Engineer: The target is an ArdC-like ssDNA-binding domain-containing protein from Aliarcobacter butzleri. The site spans helices, strands and loops, and the binder is a nanobody.

Target sequence: MANVVELYLEAVEETVKGISVKGVNKPINGESSREYKGLNSLILFNAIAQNKFDSNKFYSQASLNSEESAYEIKSGEKGIMLFSSKLVETGEVRTKKNSTETYRVQERKLSYYYVFNENQIQLRKGNVA

Starting nanobody: QVQLVESGGGSVQAGGSLRLSCAASGYTDSIYAMAWFRQAPGKGDERVAVIDRKTGSTNYADSVKGRFTISQDNAKNTVYLQMNSLKPEDTALYYCASSSGVRISRSTSNWGQGTQVTVSS

Predicted complex (target, then binder):
Amino acid sequence: MANVVELYLEAVEETVKGISVKGVNKPINGESSREYKGLNSLILFNAIAQNKFDSNKFYSQASLNSEESAYEIKSGEKGIMLFSSKLVETGEVRTKKNSTETYRVQERKLSYYYVFNENQIQLRKGNVA
Amino acid sequence: QVQLVESGGGSVQAGGSLRLSCAASGYTDSIYAMAWFRQAPGKGDERVAVIDRKTGSTNYADSVKGRFTISQDNAKNTVYLQMNSLKPEDTALYYCASSSGVRISRSTSNWGQGTQVTVSS
Repeated sequence: MANVVELYLEAVEETVKGISVKGVNKPINGESSREYKGLNSLILFNAIAQNKFDSNKFYSQASLNSEESAYEIKSGEKGIMLFSSKLVETGEVRTKKNSTETYRVQERKLSYYYVFNENQIQLRKGNVA
Repeated sequence: QVQLVESGGGSVQAGGSLRLSCAASGYTDSIYAMAWFRQAPGKGDERVAVIDRKTGSTNYADSVKGRFTISQDNAKNTVYLQMNSLKPEDTALYYCASSSGVRISRSTSNWGQGTQVTVSS
């Protein structure tokens, strides 16, 4: 399994090669309507250009795989890898220098997930669960 | 929020037709599937028809294929269910729902109050 740092660096390199931002609507999460930020925004701009998507809306694999989804991923479509970074507590507590005050130690964890463009999904043939 | 109001239900003899309407008001989102569900007495919910508001793509339950047609009028934010060749087993409370993103669920979707359809022999 390639580690997430290697995947992140490969995504940066691929994105730099292919990006054009002029005149293109910013990619958004179709569930929340929030814009993607930083590298993820650039990855998705590149994906729109390379695949010639006509939508700026993206949906997570988790949402599409949910039993509640009205949509499914079209056969043969590949997800677009995005990255998440968050601070998590290590469980360690330290004391500030020259003080009795304490603080909780945090570290940054990098992970990845997949999204699909609106053009990569279709209505699911569904039965009521 | 989105509010959904169904209309067009009623009583009809077997073989007859009815047309249901579902009017949506309030804020609407970027991906928008709308569905008709029905609940017969003593039975669970059945999703009978779904329409993708943007593309016009549709999907139907096997029990209604060829008899029911879902359609839309986006200018009026309204979806319709044309029900032909009605059978007594089509008797149910019919209600519409709009998706939240790609999902339709009791907890995350908007639902109408329903309109009763009764088909007599």

How do they meet?

Analyst: The binder's CDR3 lies against target Tyr59, Ser63, Leu64, Glu68, Ala70 and Tyr71, while CDR1 and CDR2 extend the contact to Glu118, Leu123 and Lys125. Numbering is sequential along each chain, with no antibody scheme. All structures and binding effects here are computed, and none is tested experimentally. Each variant alters the template, meaning the best binder so far.

Engineer: Take Val102 to Leu with Arg103 to Ser, in CDR3. The valine nestles among target Tyr59, Ser63, Leu64 and Tyr71, and the arginine forms a salt bridge with Glu68. Where does this variant land relative to the template?

Analyst: Below it, in the predictions. Leucine keeps those neighbors and adds packing against target Glu31. Serine still touches Glu68 but cannot pair with its charge. Either replacement could be responsible.

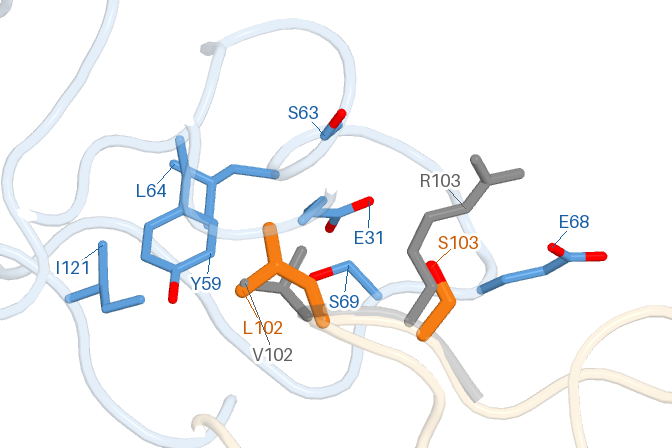
Val102 to Leu and Arg103 to Ser, old side chains gray and new ones orange, with target residues including Tyr59, Leu64 and Glu68 in blue. Here and below, any dashes link polar atoms that lie close in one sampled model; the text counts only contacts that most of the models share.

Engineer: True or false: with Val102 to Trp, in that same tyrosine-lined pocket, the nanobody binds less well than the template.

Analyst: True, predicted binding is far weaker, and no reliable pose emerges. The indole is probably too large for the space.

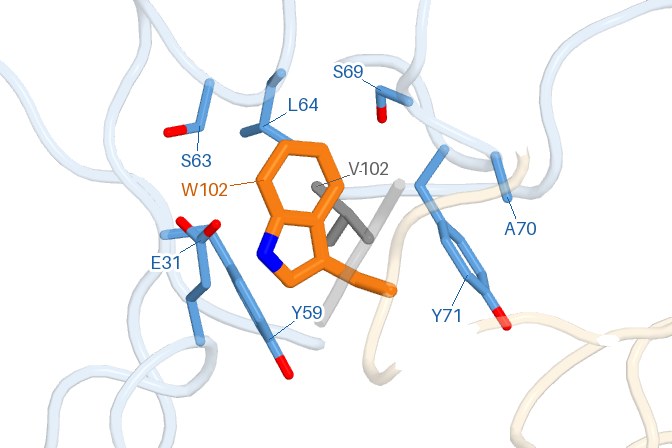
Val102 to Trp, with target Tyr59, Leu64 and Tyr71.

Engineer: Now Arg103 to Ser accompanies Ile104 to Ala. Both old residues hold target Glu68, one by charge and the other backbone to backbone. Which way does binding move?

Analyst: Sharply downward in the model. Both new residues only graze the target, and binder Val50 loses target Leu123. The pair seems to loosen the loop's hold around Glu68.

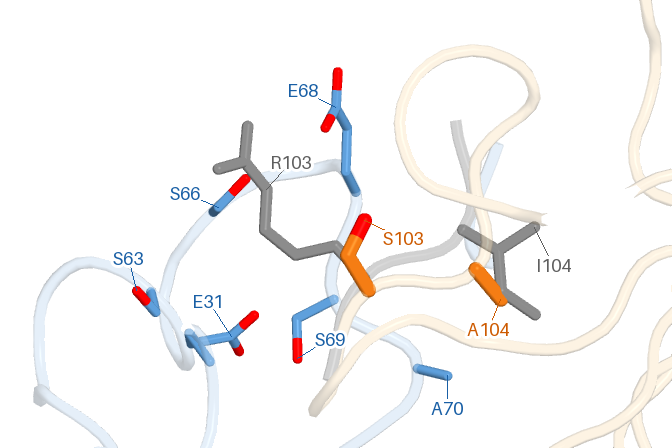
Arg103 to Ser and Ile104 to Ala, with target Glu68, Ser69 and Ala70.

Engineer: In CDR2, Asp52 hydrogen-bonds to target Tyr71 and rests against it and Leu123. Where does Asp52 to Ser land, combined with Arg103 to Ser?

Analyst: Far below the template, with no dependable pose predicted. Removing polar anchors from two loops may be too much, though their shares cannot be separated.

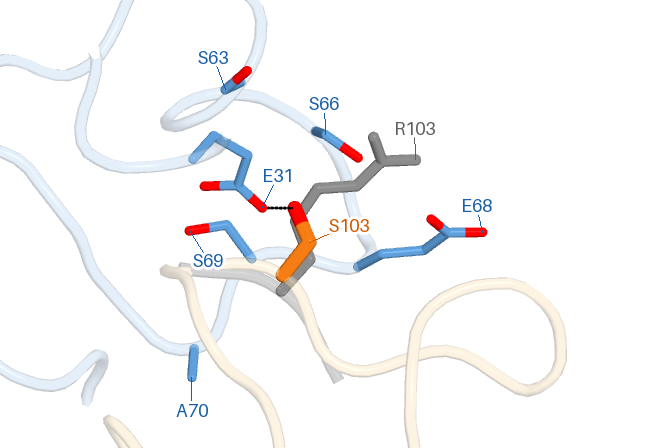
Arg103 to Ser, with target Glu31, Ser63 and Glu68.

Engineer: Besides filling its pocket, Val102 makes a backbone hydrogen bond to target Glu31. True or false: Val102 to Leu alone weakens binding.

Analyst: True, as modeled. Leucine stays in the pocket but trades that bond for packing, while binder Tyr32 gains hydrogen bonds to target Tyr59 and Tyr71. Despite those gains, the longer side chain apparently fits less well.

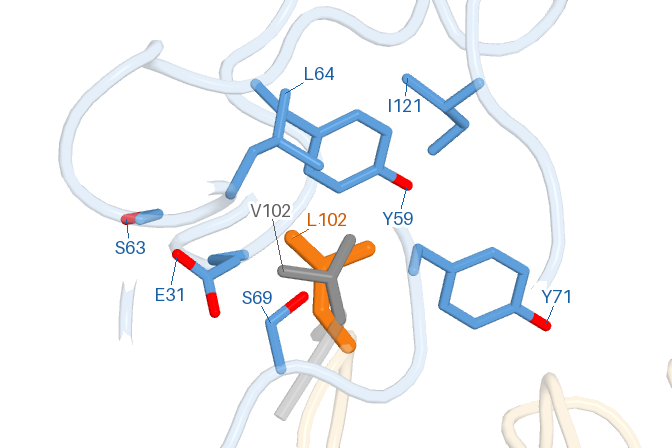
Val102 to Leu, with target Glu31, Tyr59 and Tyr71.

Engineer: Asp52 to Gly with Ile104 to Ala changes the residues bonded to target Tyr71 and Glu68. In which direction does binding go?

Analyst: Steeply downward, by prediction, and the nanobody cannot be placed with confidence. Smaller residues may leave both loops poorly supported.

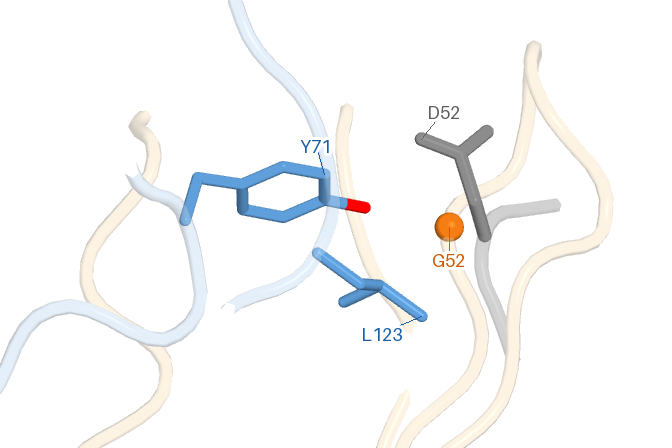
Asp52 to Gly, with target Tyr71 and Leu123.

Engineer: Ser57 in CDR2 sits against target Leu123. Where does Ser57 to Met land?

Analyst: Below the template in predicted binding. Methionine might seem a natural partner for leucine, but it hardly makes contact, perhaps because its long chain turns away.

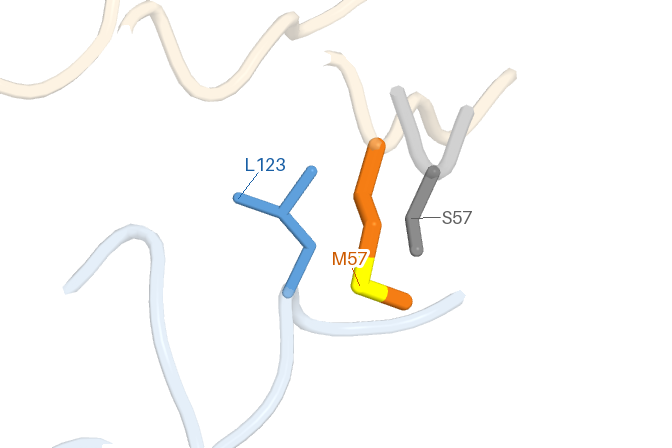
Ser57 to Met, with target Leu123.

Engineer: Also in CDR2, Thr55 has no lasting target contact, and Asn59 leans on target Lys125. True or false: Thr55 to Asp with Asn59 to Trp weakens binding.

Analyst: False; it is predicted to bind better, and this variant becomes the template. Trp59 hydrogen-bonds to the backbone of target Gly126, while Asp55 finds no steady partner. Binder Tyr32 gains bonds to target Tyr59 and Tyr71, and binder Asp52 leaves Leu123. Tryptophan's reach plausibly helps, but neither replacement is tested alone.

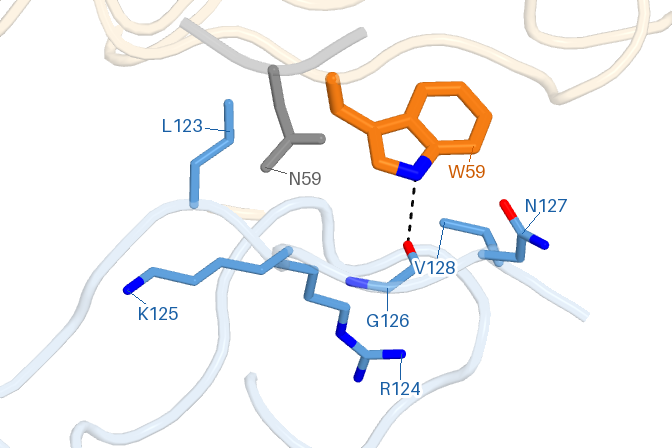
Asn59 to Trp, with target Lys125, Gly126 and Asn127.

Engineer: Next is Ser30 to Thr with Asp52 to Glu. The CDR1 serine has no stable contact, and the aspartate still bonds to target Tyr71. Which way does binding shift?

Analyst: Far downward, in the model. Thr30 remains unengaged, Glu52 touches Tyr71 without the hydrogen bond, and binder Tyr32 loses its backbone bond to that tyrosine. The extra methylene may misplace the carboxylate, though Thr30 could contribute.

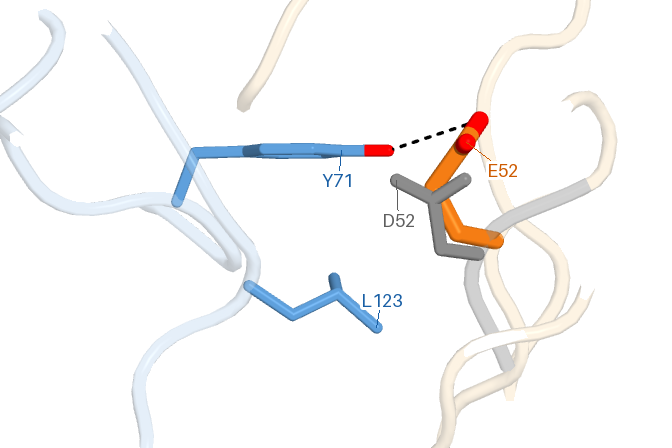
Asp52 to Glu, with target Tyr71 and Leu123.

Engineer: Ile104 holds target Glu68 through its backbone. Where does Ile104 to Gly land?

Analyst: Far below the template, with no trustworthy pose computed. A backbone bond can still depend on the side chain, and glycine probably makes this stretch too flexible.

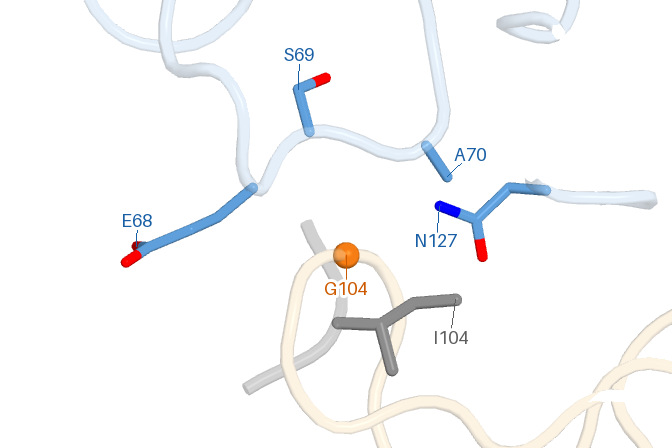
Ile104 to Gly, with target Glu68, Ser69 and Ala70.

Engineer: Val50 in CDR2 touches target Leu123. True or false: Val50 to Asp binds less well than the template.

Analyst: True, by prediction. Aspartate keeps the contact, and binder Asp52 and Arg103 gain others, but binder Tyr32 loses its bond to target Tyr59. Stripping water from a charge beside leucine is likely costly.

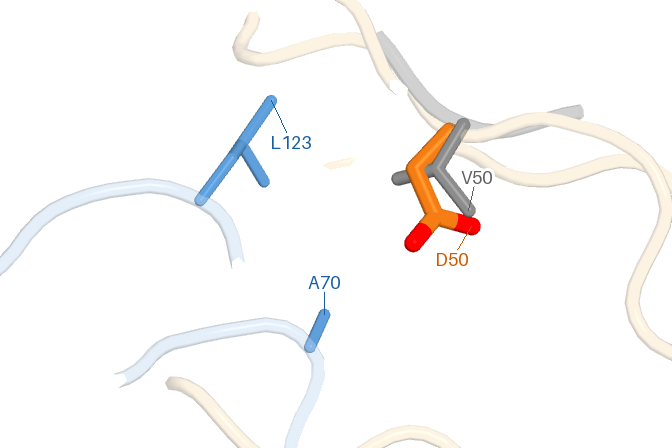
Val50 to Asp, with target Ala70 and Leu123.

Engineer: Gly101 skims target Gly30, Glu31 and Tyr59, next to the pocket that Val102 fills. For Gly101 to Val with Val102 to Thr, what is the direction?

Analyst: Downward: modeled binding deteriorates. Val101 meets target Glu31, and Thr102 hydrogen-bonds to it but leaves Ser63 and Leu64. CDR1 also loses contacts with both target tyrosines. The pocket may prefer a nonpolar occupant, or bulk at 101 may shift the loop.

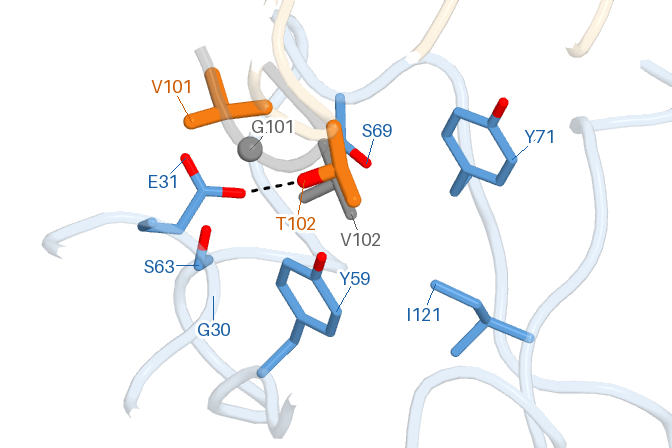
Gly101 to Val and Val102 to Thr, with target Glu31, Tyr59 and Tyr71.

Engineer: Arg103 now lies against target Glu31 and Ser63 while pairing with Glu68. Where does Arg103 to His land?

Analyst: Below the template, as computed. Histidine hydrogen-bonds to target Ser63 and touches Glu68 and Ser69, but the salt bridge is gone. A shorter, mostly neutral side chain seems a poor substitute in this acidic patch.

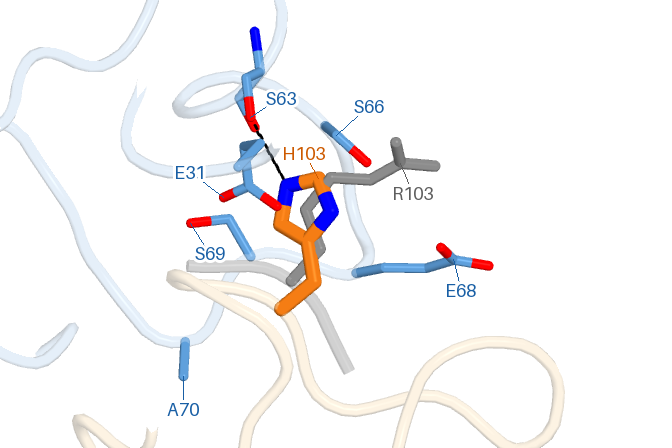
Arg103 to His, with target Ser63, Glu68 and Ser69.

Engineer: Asp29 in CDR1 has no steady partner, and Gly101 only brushes the target. True or false: Asp29 to Leu with Gly101 to Asp weakens binding.

Analyst: True, weaker binding is expected. Leu29 stays unengaged, Asp101 presses against target Glu31, and binder Tyr32 loses target Tyr59. Repulsion between the acids is a likely cause, though it is not isolated.

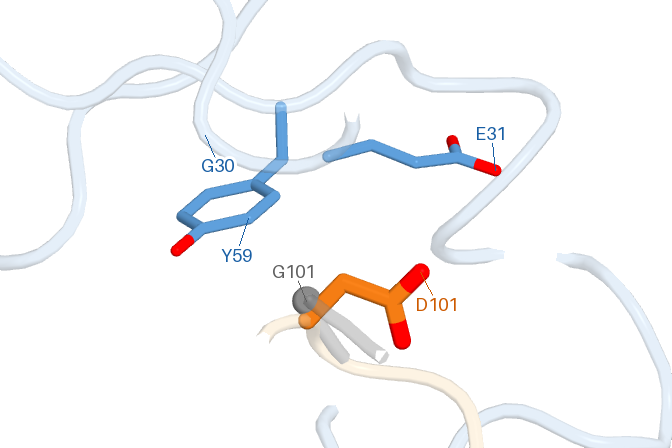
Gly101 to Asp, with target Gly30, Glu31 and Tyr59.

Engineer: In this template, Val102 still sits among target Tyr59, Ser63, Leu64 and Tyr71. Which way does Val102 to Leu move binding here?

Analyst: Downward again in the predictions. Leucine adds contacts with target Glu31, and binder Ile31 gains packing, but binder Tyr32 loses its bonds to both target tyrosines. The extra bulk may nudge CDR1 aside.

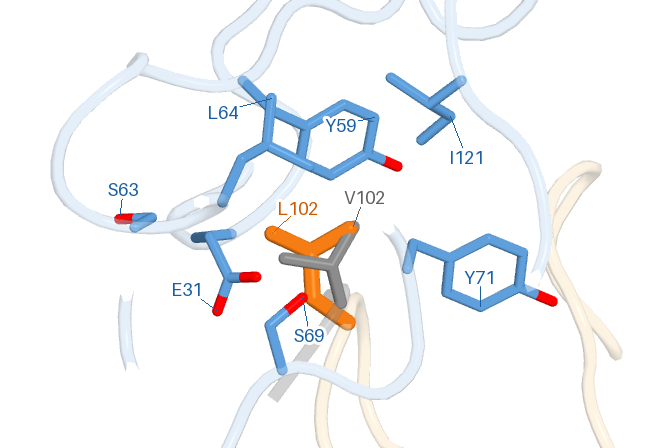
Val102 to Leu, with target Tyr59, Leu64 and Tyr71.

Engineer: Ser100 in CDR3 scarcely reaches target Glu31, and Ile104 has its backbone bond to Glu68. Where does Ser100 to Asn with Ile104 to Tyr land?

Analyst: Below the template, as modeled. Asn100 remains marginal, while Tyr104 keeps the bond and meets target Ala70. Binder Ser105 loses target Glu68, and binder Tyr32 its bond to Tyr59. These mixed changes offer no clear explanation.

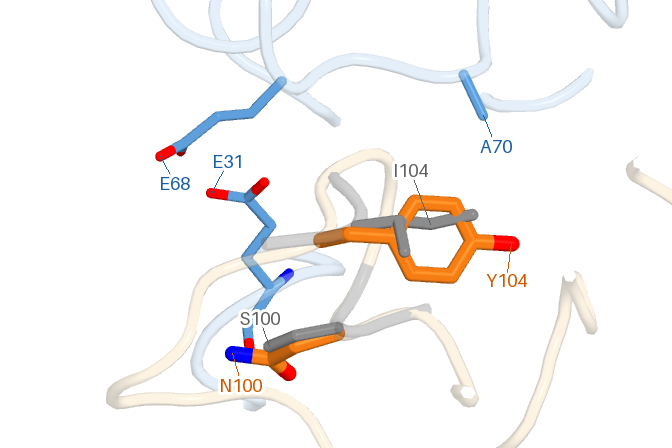
Ser100 to Asn and Ile104 to Tyr, with target Glu31, Glu68 and Ala70.

Engineer: Tyr32 in CDR1 contacts target Tyr59, Tyr71 and Glu118, hydrogen-bonding to both tyrosines. True or false: Tyr32 to Lys binds less well than the template.

Analyst: False; predicted binding improves, and the replacement is kept. Lysine lies along both tyrosines and forms a salt bridge with Glu118. Binder Lys54 gains a bridge to target Asp54, and binder Ser100 and Arg103 gain hydrogen bonds with target Glu31. Lysine probably suits this spot because its hydrocarbon stem covers the rings while its charged tip reaches the acid.

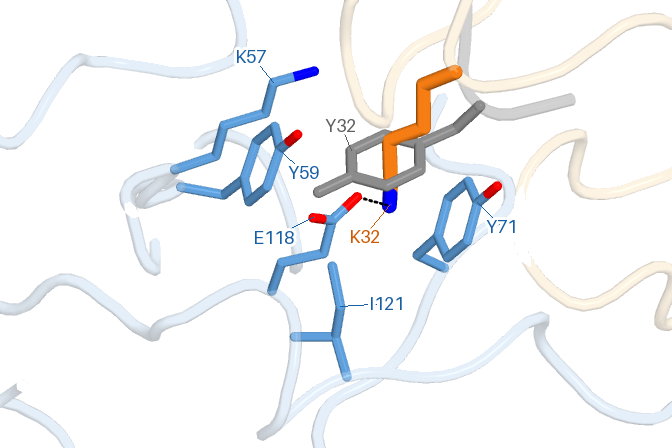
Tyr32 to Lys, with target Tyr59, Tyr71 and Glu118.

Engineer: Which design is best overall?

Analyst: The one carrying Tyr32 to Lys, Thr55 to Asp and Asn59 to Trp. It is predicted to bind far better than the start, with a confidently modeled interface.

Final sequence: QVQLVESGGGSVQAGGSLRLSCAASGYTDSIKAMAWFRQAPGKGDERVAVIDRKDGSTWYADSVKGRFTISQDNAKNTVYLQMNSLKPEDTALYYCASSSGVRISRSTSNWGQGTQVTVSS

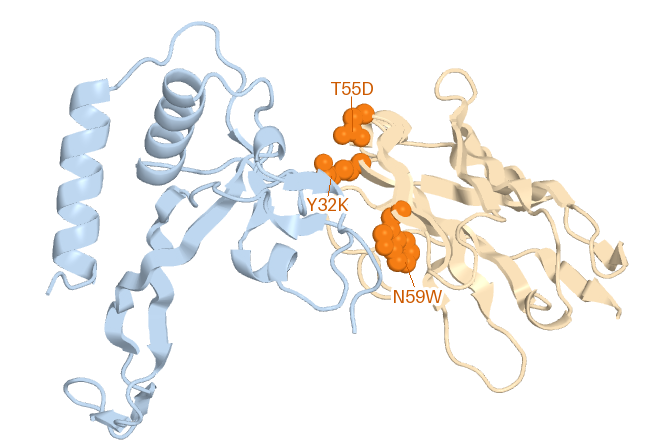
The final complex, target pale blue and binder pale orange, with side chains that differ from the start as orange spheres.

Engineer: What does this target want from a binder?

Analyst: The predictions favor positive charges facing its acids: binder Lys32 at target Glu118, Lys54 at Asp54 and Glu118, and Arg103 at Glu68. In CDR3, they favor compact, nonpolar Val102 in the tyrosine-lined pocket, flanked by Gly101 and with Ile104 supporting the backbone pairing. In CDR2, they favor Val50 and small Ser57 beside target Leu123, Asp52 bonded to target Tyr71, and Trp59 reaching target Gly126, although Trp59 is only assessed together with Asp55.

They disfavor extra bulk at binder position 102, glycine at 104, an acid at 50 and loss of the charge at 103. Paired replacements also suggest keeping Asp52 intact and avoiding an acid next to target Glu31.